Q: The target is an SRPBCC domain-containing protein from a Betaproteobacteria bacterium.

Target sequence: MILARVFDAPRELMWKLWTEREHIGKWWGPKGFTLPGCEMDFRPGGTYRFVMRGPDGLDNPFHGVYREIVRNERIVFTAILDELPGHELLTTVTFADEGGKTKLTVRQTTPPGEAGRGQNQGWSETLARLADLAAEETKHGRRK

Starting nanobody sequence: EVQLVESGGGLVQAGGSLRLSCVASGISLFFQPMAWYRQPPGNERDWVATISFYKTKYADSVKGRFTVSRDNAKNTLYLQMNSLEPEDTATYYCWDYRNKIWGQGTLVTVSS

Folding the sequences together gives this model.
Amino acid sequence: MILARVFDAPRELMWKLWTEREHIGKWWGPKGFTLPGCEMDFRPGGTYRFVMRGPDGLDNPFHGVYREIVRNERIVFTAILDELPGHELLTTVTFADEGGKTKLTVRQTTPPGEAGRGQNQGWSETLARLADLAAEETKHGRRK
Amino acid sequence: EVQLVESGGGLVQAGGSLRLSCVASGISLFFQPMAWYRQPPGNERDWVATISFYKTKYADSVKGRFTVSRDNAKNTLYLQMNSLEPEDTATYYCWDYRNKIWGQGTLVTVSS
């Protein structure tokens, strides 16, 4: 799967929203999901563990490793859904400057079954939540 | 407008099987947390089963007998009910957790 979206925010802000624990819990997950578990060691070779909670009250834990971090440009990380341990996903996120805006591209291995069938919609909704957060942070954090 | 329509209810003998359907319109069921509930005569609605993400979960009273599934191409949620017992008699409803919408219900009557 490849999904791209242009955000009306600079790369530096988009990078913060992707890489700082205090921000990730505000946008990560499809509509109606929350992130009650968020542990991350954000460095090359560092591990992370997230727990997404659906509106059904069920927890969806996953974990992985940050493989590559190029500041403001690219993050490459793995993901294993704890309940599908035989299927490692690889995610590449790129941040491209477009005239003060950010073109963000997500490339991810497609998981099997229902998770794979919902992958594109899940990321589309997640990136829409990220866009809302970026717009809000721009309003409150605007310093120019 | 978002709408859920259940079907497949009816009269069945104890030990029999029945398959309920819930057709969604105005929303896609892709990746959506959905549930089946049931309301026995004169009682409150009880949770039966949930399908969410890649997992399913069941109430203890139906575990091993009922299976929730969906067909995303047909935008339909299913409840396969096997080894039915008289205490399974109820109106069955589908539930959309995200939009907080109930269907109209479909009646299942299990005779002894």
């Amino acid at each position: 799967m490849i999904l791209a979206r242009v955000f009306d925010a600079p790369r530096e802000l988009m990078w913060k929203l992707w890489t700082e624990r205090e921000h990730i819990g505000k946008w990560w997950g499809p509509k109606g999901f929350t992130l009650p578990g968020c542990e991350m060691d954000f460095r090359p070779g560092g591990t992370y563990r997230f727990v997404m909670r659906g509106p059904d009250g069920l927890d969806n834990p996953f974990h992985g490793v940050y493989r590559e971090i190029v500041r403001n440009e690219r993050i490459v990380f793995t993901a294993i859904l704890d309940e599908l341990p035989g299927h490692e996903l690889l995610t590449t996120v790129t941040f491209a400057d477009e005239g003060g805006k950010t073109k963000l591209t997500v490339r991810q291995t497609t998981p099997p079954g229902e998770a794979g069938r919902g992958q594109n919609q899940g990321w589309s909704e997640t990136l829409a939540r990220l866009a809302d957060l970026a717009a809000e942070e721009t309003k409150h954090g605007r310093r120019k | 407008e978002v709408q859920l329509v259940e079907s497949g209810g009816g009269l069945v003998q104890a030990g029999g099987s029945l398959r309920l359907s819930c057709v969604a319109s105005g929303i896609s069921l892709f990746f959506q947390p959905m549930a089946w509930y049931r309301q026995p005569p004169g009682n409150e609605r009880d949770w039966v089963a949930t399908i969410s993400f890649y997992k399913t979960k069941y109430a203890d009273s139906v575990k091993g007998r009922f299976t929730v599934s969906r067909d995303n191409a047909k935008n339909t949620l299913y409840l396969q009910m096997n080894s039915l017992e008289p205490e399974d008699t109820a109106t069955y409803y589908c539930w959309d957790y995200r939009n907080k919408i109930w269907g109209q219900g479909t009646l299942v009557t299990v005779s002894s």

A: All structures and binding effects here are computed rather than measured, so they may be mistaken.

Q: Numbering each chain sequentially, would the nanobody's M34L+S52L variant be a stronger or a weaker candidate?

A: Weaker, the prediction suggests. Neither the starting design nor this variant, altered in CDR1 and CDR2, can be placed reliably on the target, so there are no contacts to explain the drop. The starting design remains the baseline.

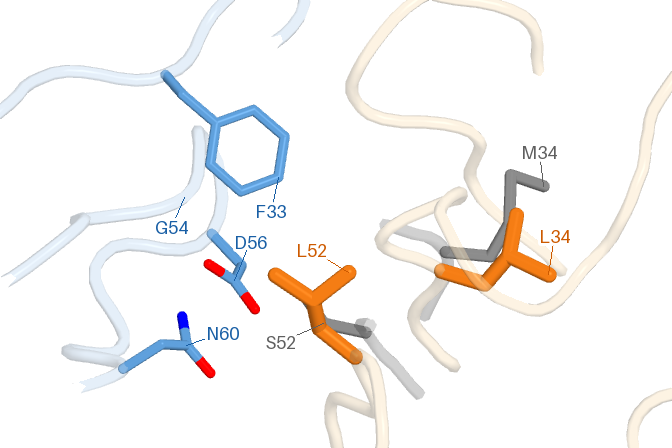
M34L+S52L is shown with target Phe33, Asp56 and Asn60, with old side chains in gray, new ones in orange and target residues in blue. Only one of the repeated predictions is pictured each time, with dashes for its possible hydrogen bonds; the text counts only contacts that most of the models share.

Q: Is the interaction likely to be reinforced by F31I+K57R?

A: Yes, it is predicted to strengthen, and a credible binding pose emerges. In CDR1, Ile31 rests against target Pro30 and the helical Gly118 and Gly122, while Arg57 in CDR2 forms a salt bridge with target Asp56. Glycines leave a helix surface open to a branched hydrophobic side chain, though either substitution could account for the gain. Both enter the baseline.

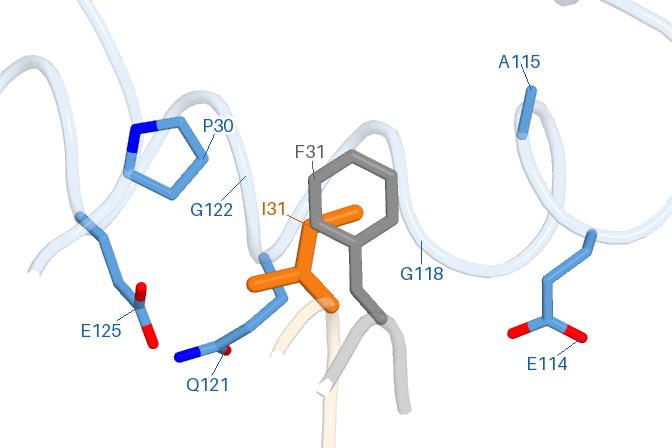
F31I is shown with target Pro30, Gly118, Gln121 and Gly122.

Q: My colleague thinks Y97N binds more poorly than the baseline. Is that true?

A: Yes, its predicted binding is far poorer. Tyr97 in CDR3 lies against target Pro55 and Asp56, and with asparagine the pose becomes uncertain. Aromatic rings stack well on proline, and a small amide probably cannot replace that surface.

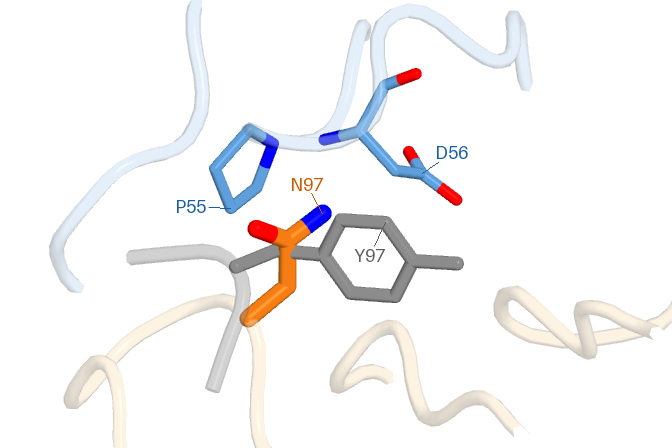
Y97N is shown with target Pro55 and Asp56.

Q: Is S28Y+F30L predicted to bind more strongly?

A: No, it appears to bind more weakly, and its placement is unreliable. Ser28 and Phe30 in CDR1 only graze target Gln121 in the baseline, so their contacts do little to explain the loss.

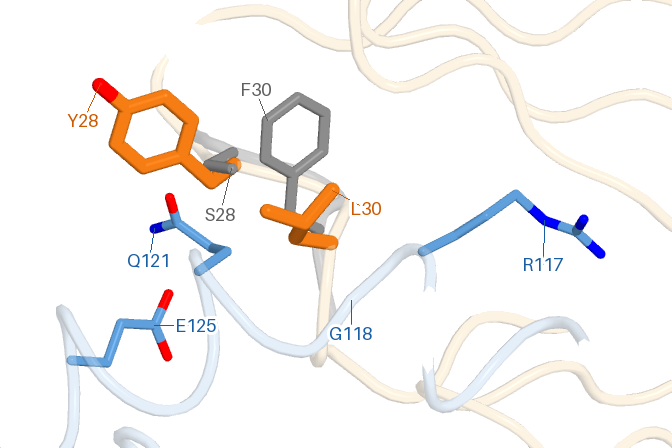
S28Y+F30L is laid onto the baseline pose beside target Arg117, Gly118, Gln121 and Glu125.

Q: How does Y54E+R98Y fare against the baseline?

A: It fares far worse in the prediction, with no dependable pose. Tyr54 in CDR2 normally meets target Asn60 and Leu81, and Arg98 in CDR3 meets target Lys31. A carboxylate may be poorly suited to the surface around that leucine, but the two substitutions cannot be judged separately.

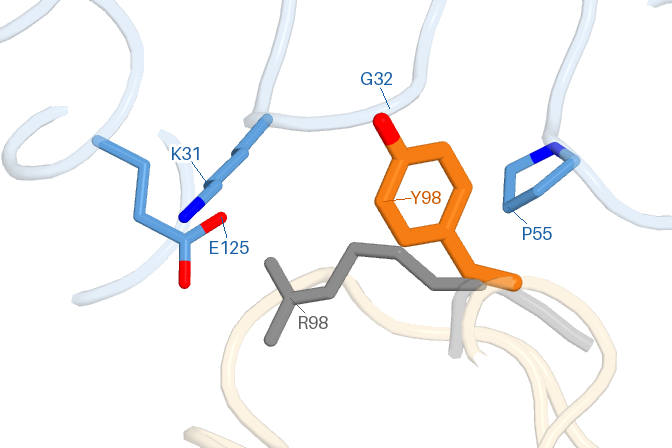
R98Y is laid onto the baseline pose beside target Lys31, Gly32 and Pro55.

Q: Would S28G make a stronger or a weaker candidate?

A: Weaker, by prediction. The binder's Ser28 merely brushes target Gln121, yet glycine leaves the pose unresolved. Since the variant with tyrosine here also loses ground, serine may help shape CDR1, though the contacts do not establish that.

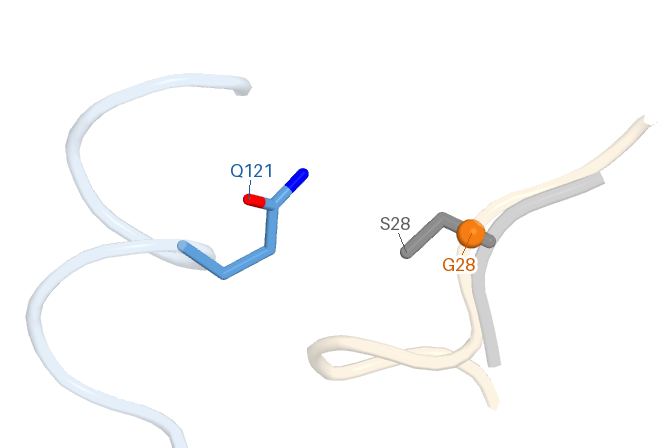
S28G is laid onto the baseline pose beside target Gln121.

Q: Is T50W+Y54T likely to reinforce the interaction?

A: No, it is expected to undermine it severely, and no clear pose remains. In CDR2, Thr50 has only a glancing contact with target Asp56, while Tyr54 covers target Asn60 and Leu81. Tryptophan might crowd the first site, or threonine might fall short of the second.

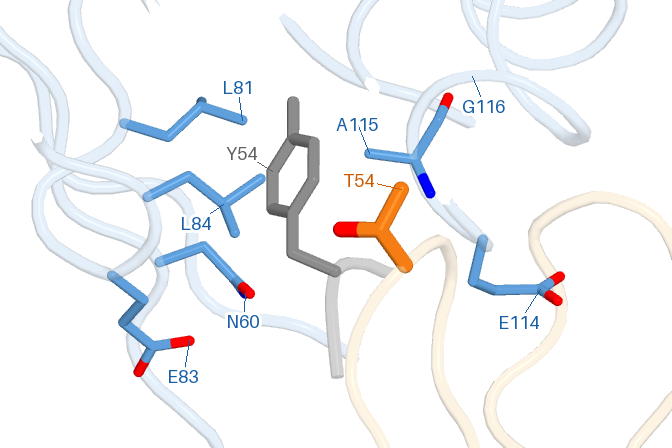
Y54T is laid onto the baseline pose beside target Asn60, Leu81, Glu83 and Leu84.

Q: Does R98L bind more poorly than the baseline, as my colleague thinks?

A: No, it is predicted to bind more strongly. The binder's Arg98 lies against target Lys31, pairing residues of like charge. Leu98 keeps that contact and adds target Pro55, while the binder's Ile31 gains target Gln121. Leucine plausibly suits the proline ring and the lysine's hydrocarbon stem without repelling its charge. R98L joins the baseline.

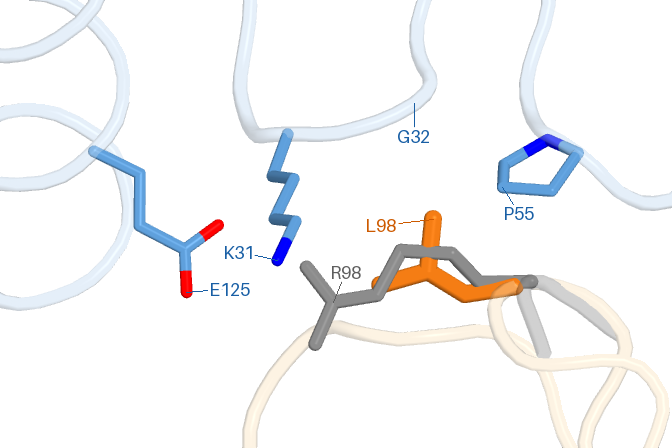
R98L is shown with target Lys31, Gly32 and Pro55.

Q: Is S52L+F53W predicted to bind more strongly?

A: Yes, it appears to. In CDR2, Ser52 only skims target Asp56 and Leu58, and Phe53 hardly reaches target Glu114 and Ala115. Now Leu52 sits on target Phe33, and Trp53 spreads across target Phe33, Met52, Asn60 and Leu81. Covering this largely hydrophobic patch probably helps, although neither substitution is tested alone.

Elsewhere, binder Phe30 gains target Ala115, and binder Lys55 hydrogen-bonds to target Asn60. Against that, binder Ile31 loses target Pro30, binder Tyr54 loses target Glu83, and framework Asp71 approaches the like charge of target Glu114. Both substitutions go into the baseline.

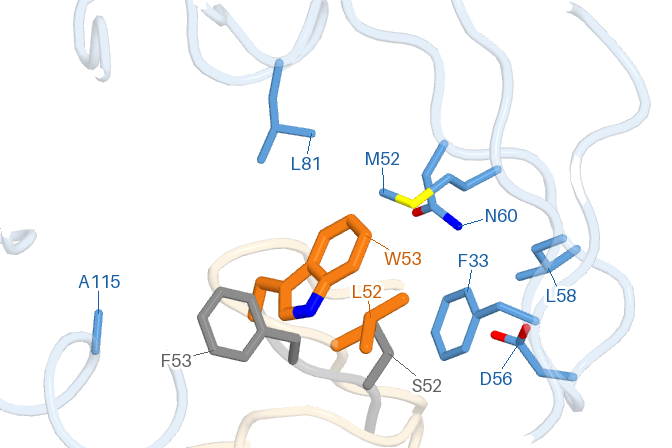
S52L+F53W is shown with target Phe33, Met52, Asn60 and Leu81.

Q: How does L52P+Y97W fare?

A: Far worse, as modelled. The baseline sets Leu52 on target Phe33 and Tyr97 on target Pro55 and Asp56, whereas the variant has no trustworthy placement. Proline could distort CDR2, or tryptophan could be too bulky in CDR3.

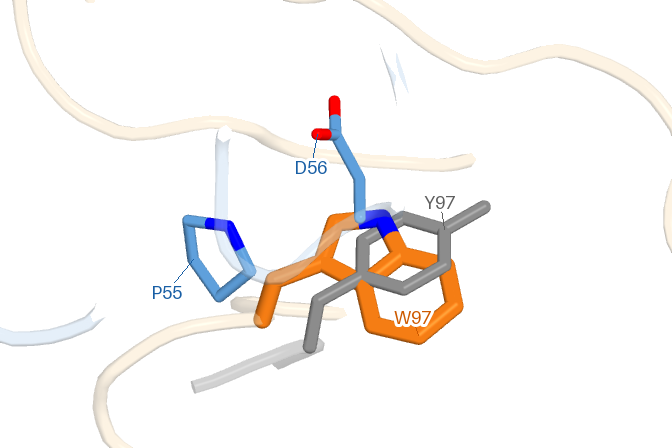
Y97W is shown with target Pro55 and Asp56.

Q: Would Y54F+R57D be a stronger or a weaker candidate?

A: Much weaker, the prediction says, with its pose in doubt. In the current baseline, Tyr54 contacts target Leu84 and Ala115, and Arg57 lies along target Leu58. Aspartate may be repelled by nearby target Asp56, but losing the tyrosine hydroxyl could matter too.

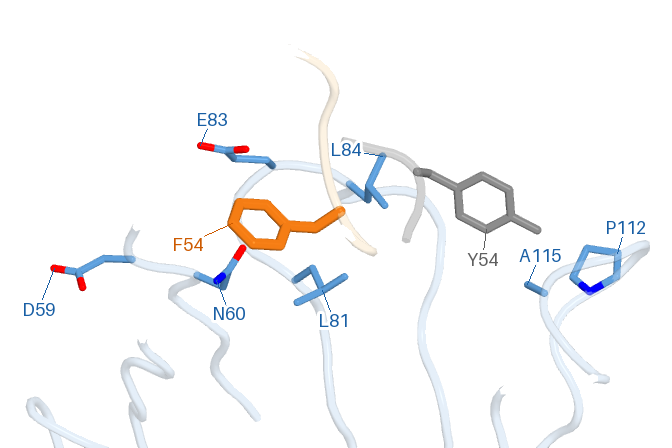
Y54F is laid onto the baseline pose beside target Glu83, Leu84 and Ala115.

Q: Is the interaction likely to be reinforced by L52Y+R57V?

A: No, it is predicted to be badly undermined. Binder Leu52 and Arg57 rest on target Phe33 and Leu58 respectively, and their replacements yield no convincing pose. Tyrosine may be too large for its site, or valine too short.

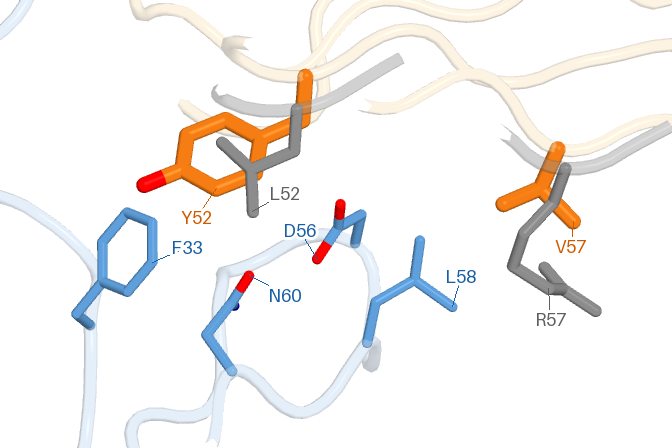
L52Y+R57V is shown with target Phe33, Asp56 and Leu58.

Q: My colleague expects L98S to bind more poorly than the baseline. Do you agree?

A: Yes, its computed binding is far poorer. Binder Leu98 presses against target Lys31 and Pro55, which serine scarcely reaches. Binder Ile31 regains target Pro30, but that does not compensate. Taken with R98L, this suggests that the position needs nonpolar bulk, and that removing the positive charge is not enough.

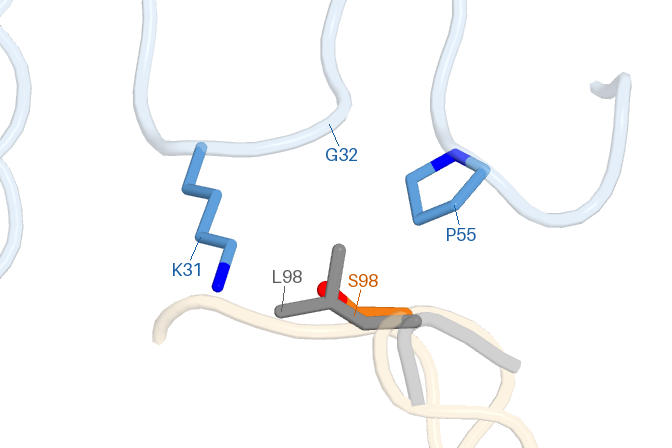
L98S is shown with target Lys31, Gly32 and Pro55.

Q: Is P33Y+T50Y predicted to bind more strongly?

A: No, it appears far weaker and cannot be positioned with confidence. Pro33 in CDR1 nestles among target Phe33, Pro55 and Asp56, and binder Thr50 just grazes that aspartate. There may be no room for two large rings, and proline's hold on the loop shape would also be gone.

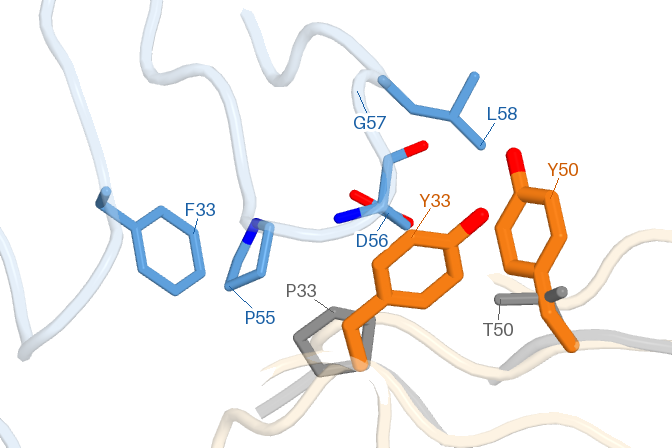
P33Y+T50Y is laid onto the baseline pose beside target Phe33, Pro55 and Asp56.

Q: How does L52I+K55R compare with the baseline?

A: It is predicted to fare far worse. Binder Ile52 keeps leucine's contact with target Phe33 and adds target Pro55 and Asp56. In CDR2, Arg55 retains the hydrogen bond to target Asn60 and touches target Leu58 and Glu83, but lacks lysine's salt bridge to that glutamate.

The pose also shifts. Binder Phe30 trades target Ala115 for Gln121, and binder Thr50 and Tyr54 gain contacts, but binder Ile31 loses target Gly122 and binder Gln32 loses its hydrogen bond to the backbone of target Lys31. The lost polar interactions may outweigh the new packing.

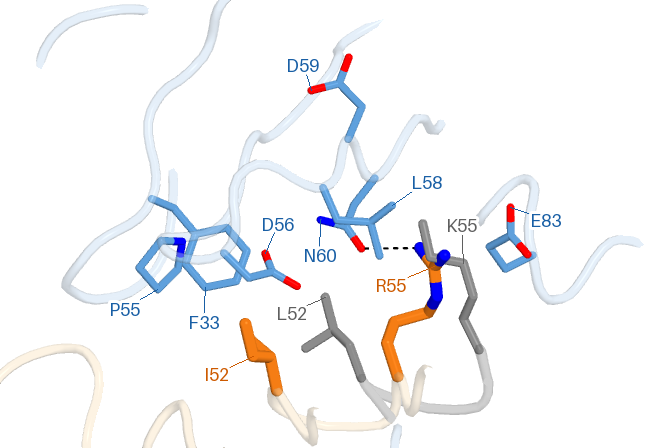
L52I+K55R is shown with target Phe33, Leu58, Asn60 and Glu83.

Q: Would L52K+Y97F be a stronger or a weaker candidate?

A: Far weaker, as modelled. Binder Phe97 keeps tyrosine's contacts with target Pro55 and Asp56, while Lys52 leaves target Phe33 for a salt bridge with target Asp56. Binder Trp53 comes off target Phe33 and Met52, and binder Phe30 off target Ala115. Hydrogen bonds form from binder Gln32 to target Glu125 and from Trp53 to the backbone of target Ala115, but they seem a poor exchange for hydrophobic packing. Neither substitution can be blamed alone.

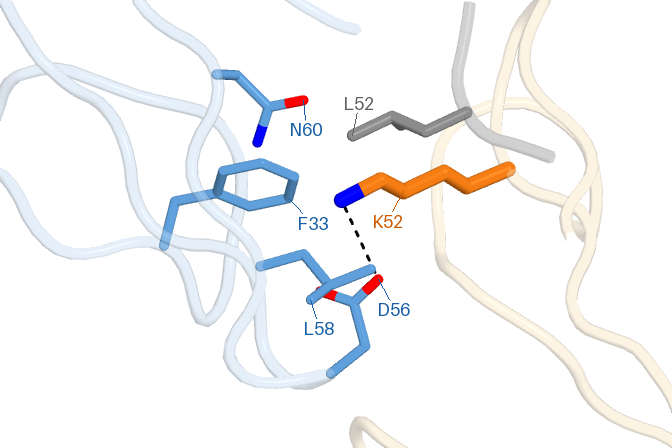
L52K is shown with target Phe33, Asp56 and Leu58.

Q: Is F30Y+R57Y likely to reinforce the interaction?

A: No, it is expected to weaken it greatly, leaving no reliable pose. Binder Phe30 lies on the target helix at Ala115 and Gly118, and binder Arg57 on target Leu58. An added hydroxyl may fit poorly against the helix, or a rigid ring may be a poor substitute for flexible, charged arginine.

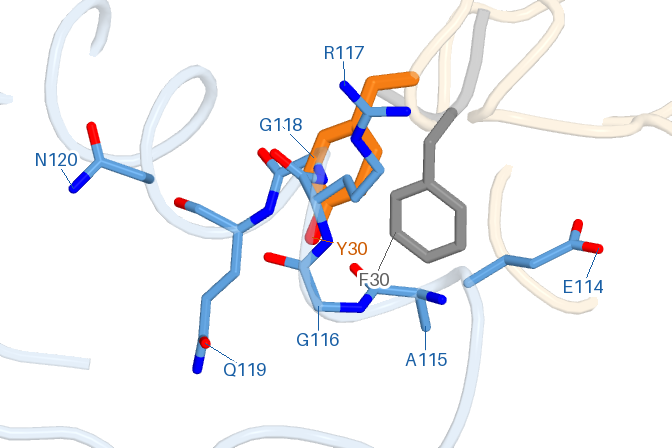
F30Y is laid onto the baseline pose beside target Glu114, Ala115 and Gly118.

Q: Which design comes out best overall?

A: The one carrying F31I+S52L+F53W+K57R+R98L. It is predicted to bind far better than the starting design, with moderate confidence in the modelled interface.

Final sequence: EVQLVESGGGLVQAGGSLRLSCVASGISLFIQPMAWYRQPPGNERDWVATILWYKTRYADSVKGRFTVSRDNAKNTLYLQMNSLEPEDTATYYCWDYLNKIWGQGTLVTVSS

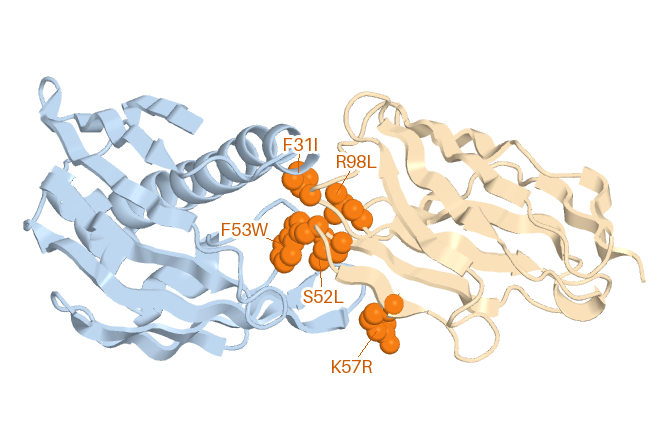
The final complex shows the target in pale blue and the binder in pale orange, with side chains that differ from the start as orange spheres.

Q: What does this target want from a binder?

A: The predictions favor well-fitted hydrophobic side chains from all three CDRs. Binder Leu52 and Trp53 cover the patch around target Phe33, with Tyr54 alongside. Binder Phe30 and Ile31 offer a ring and a branched chain to the target helix around Gly118. Binder Pro33, aromatic Tyr97 and aliphatic Leu98 gather around target Pro55.

Among polar residues, they favor keeping binder Lys55 for target Asn60 and Glu83, binder Gln32 for the backbone of target Lys31, and the binder's long Arg57 beside target Leu58. Framework Asn72 also hydrogen-bonds to target Glu114, though no variant tests it.

They disfavor small polar residues at binder positions 97 and 98, and glycine at 28. Less certainly, because those substitutions come in pairs, they argue against large rings at 33 and 50, replacing Leu52, Tyr54 or Arg57, and giving up hydrophobic packing for a new salt bridge.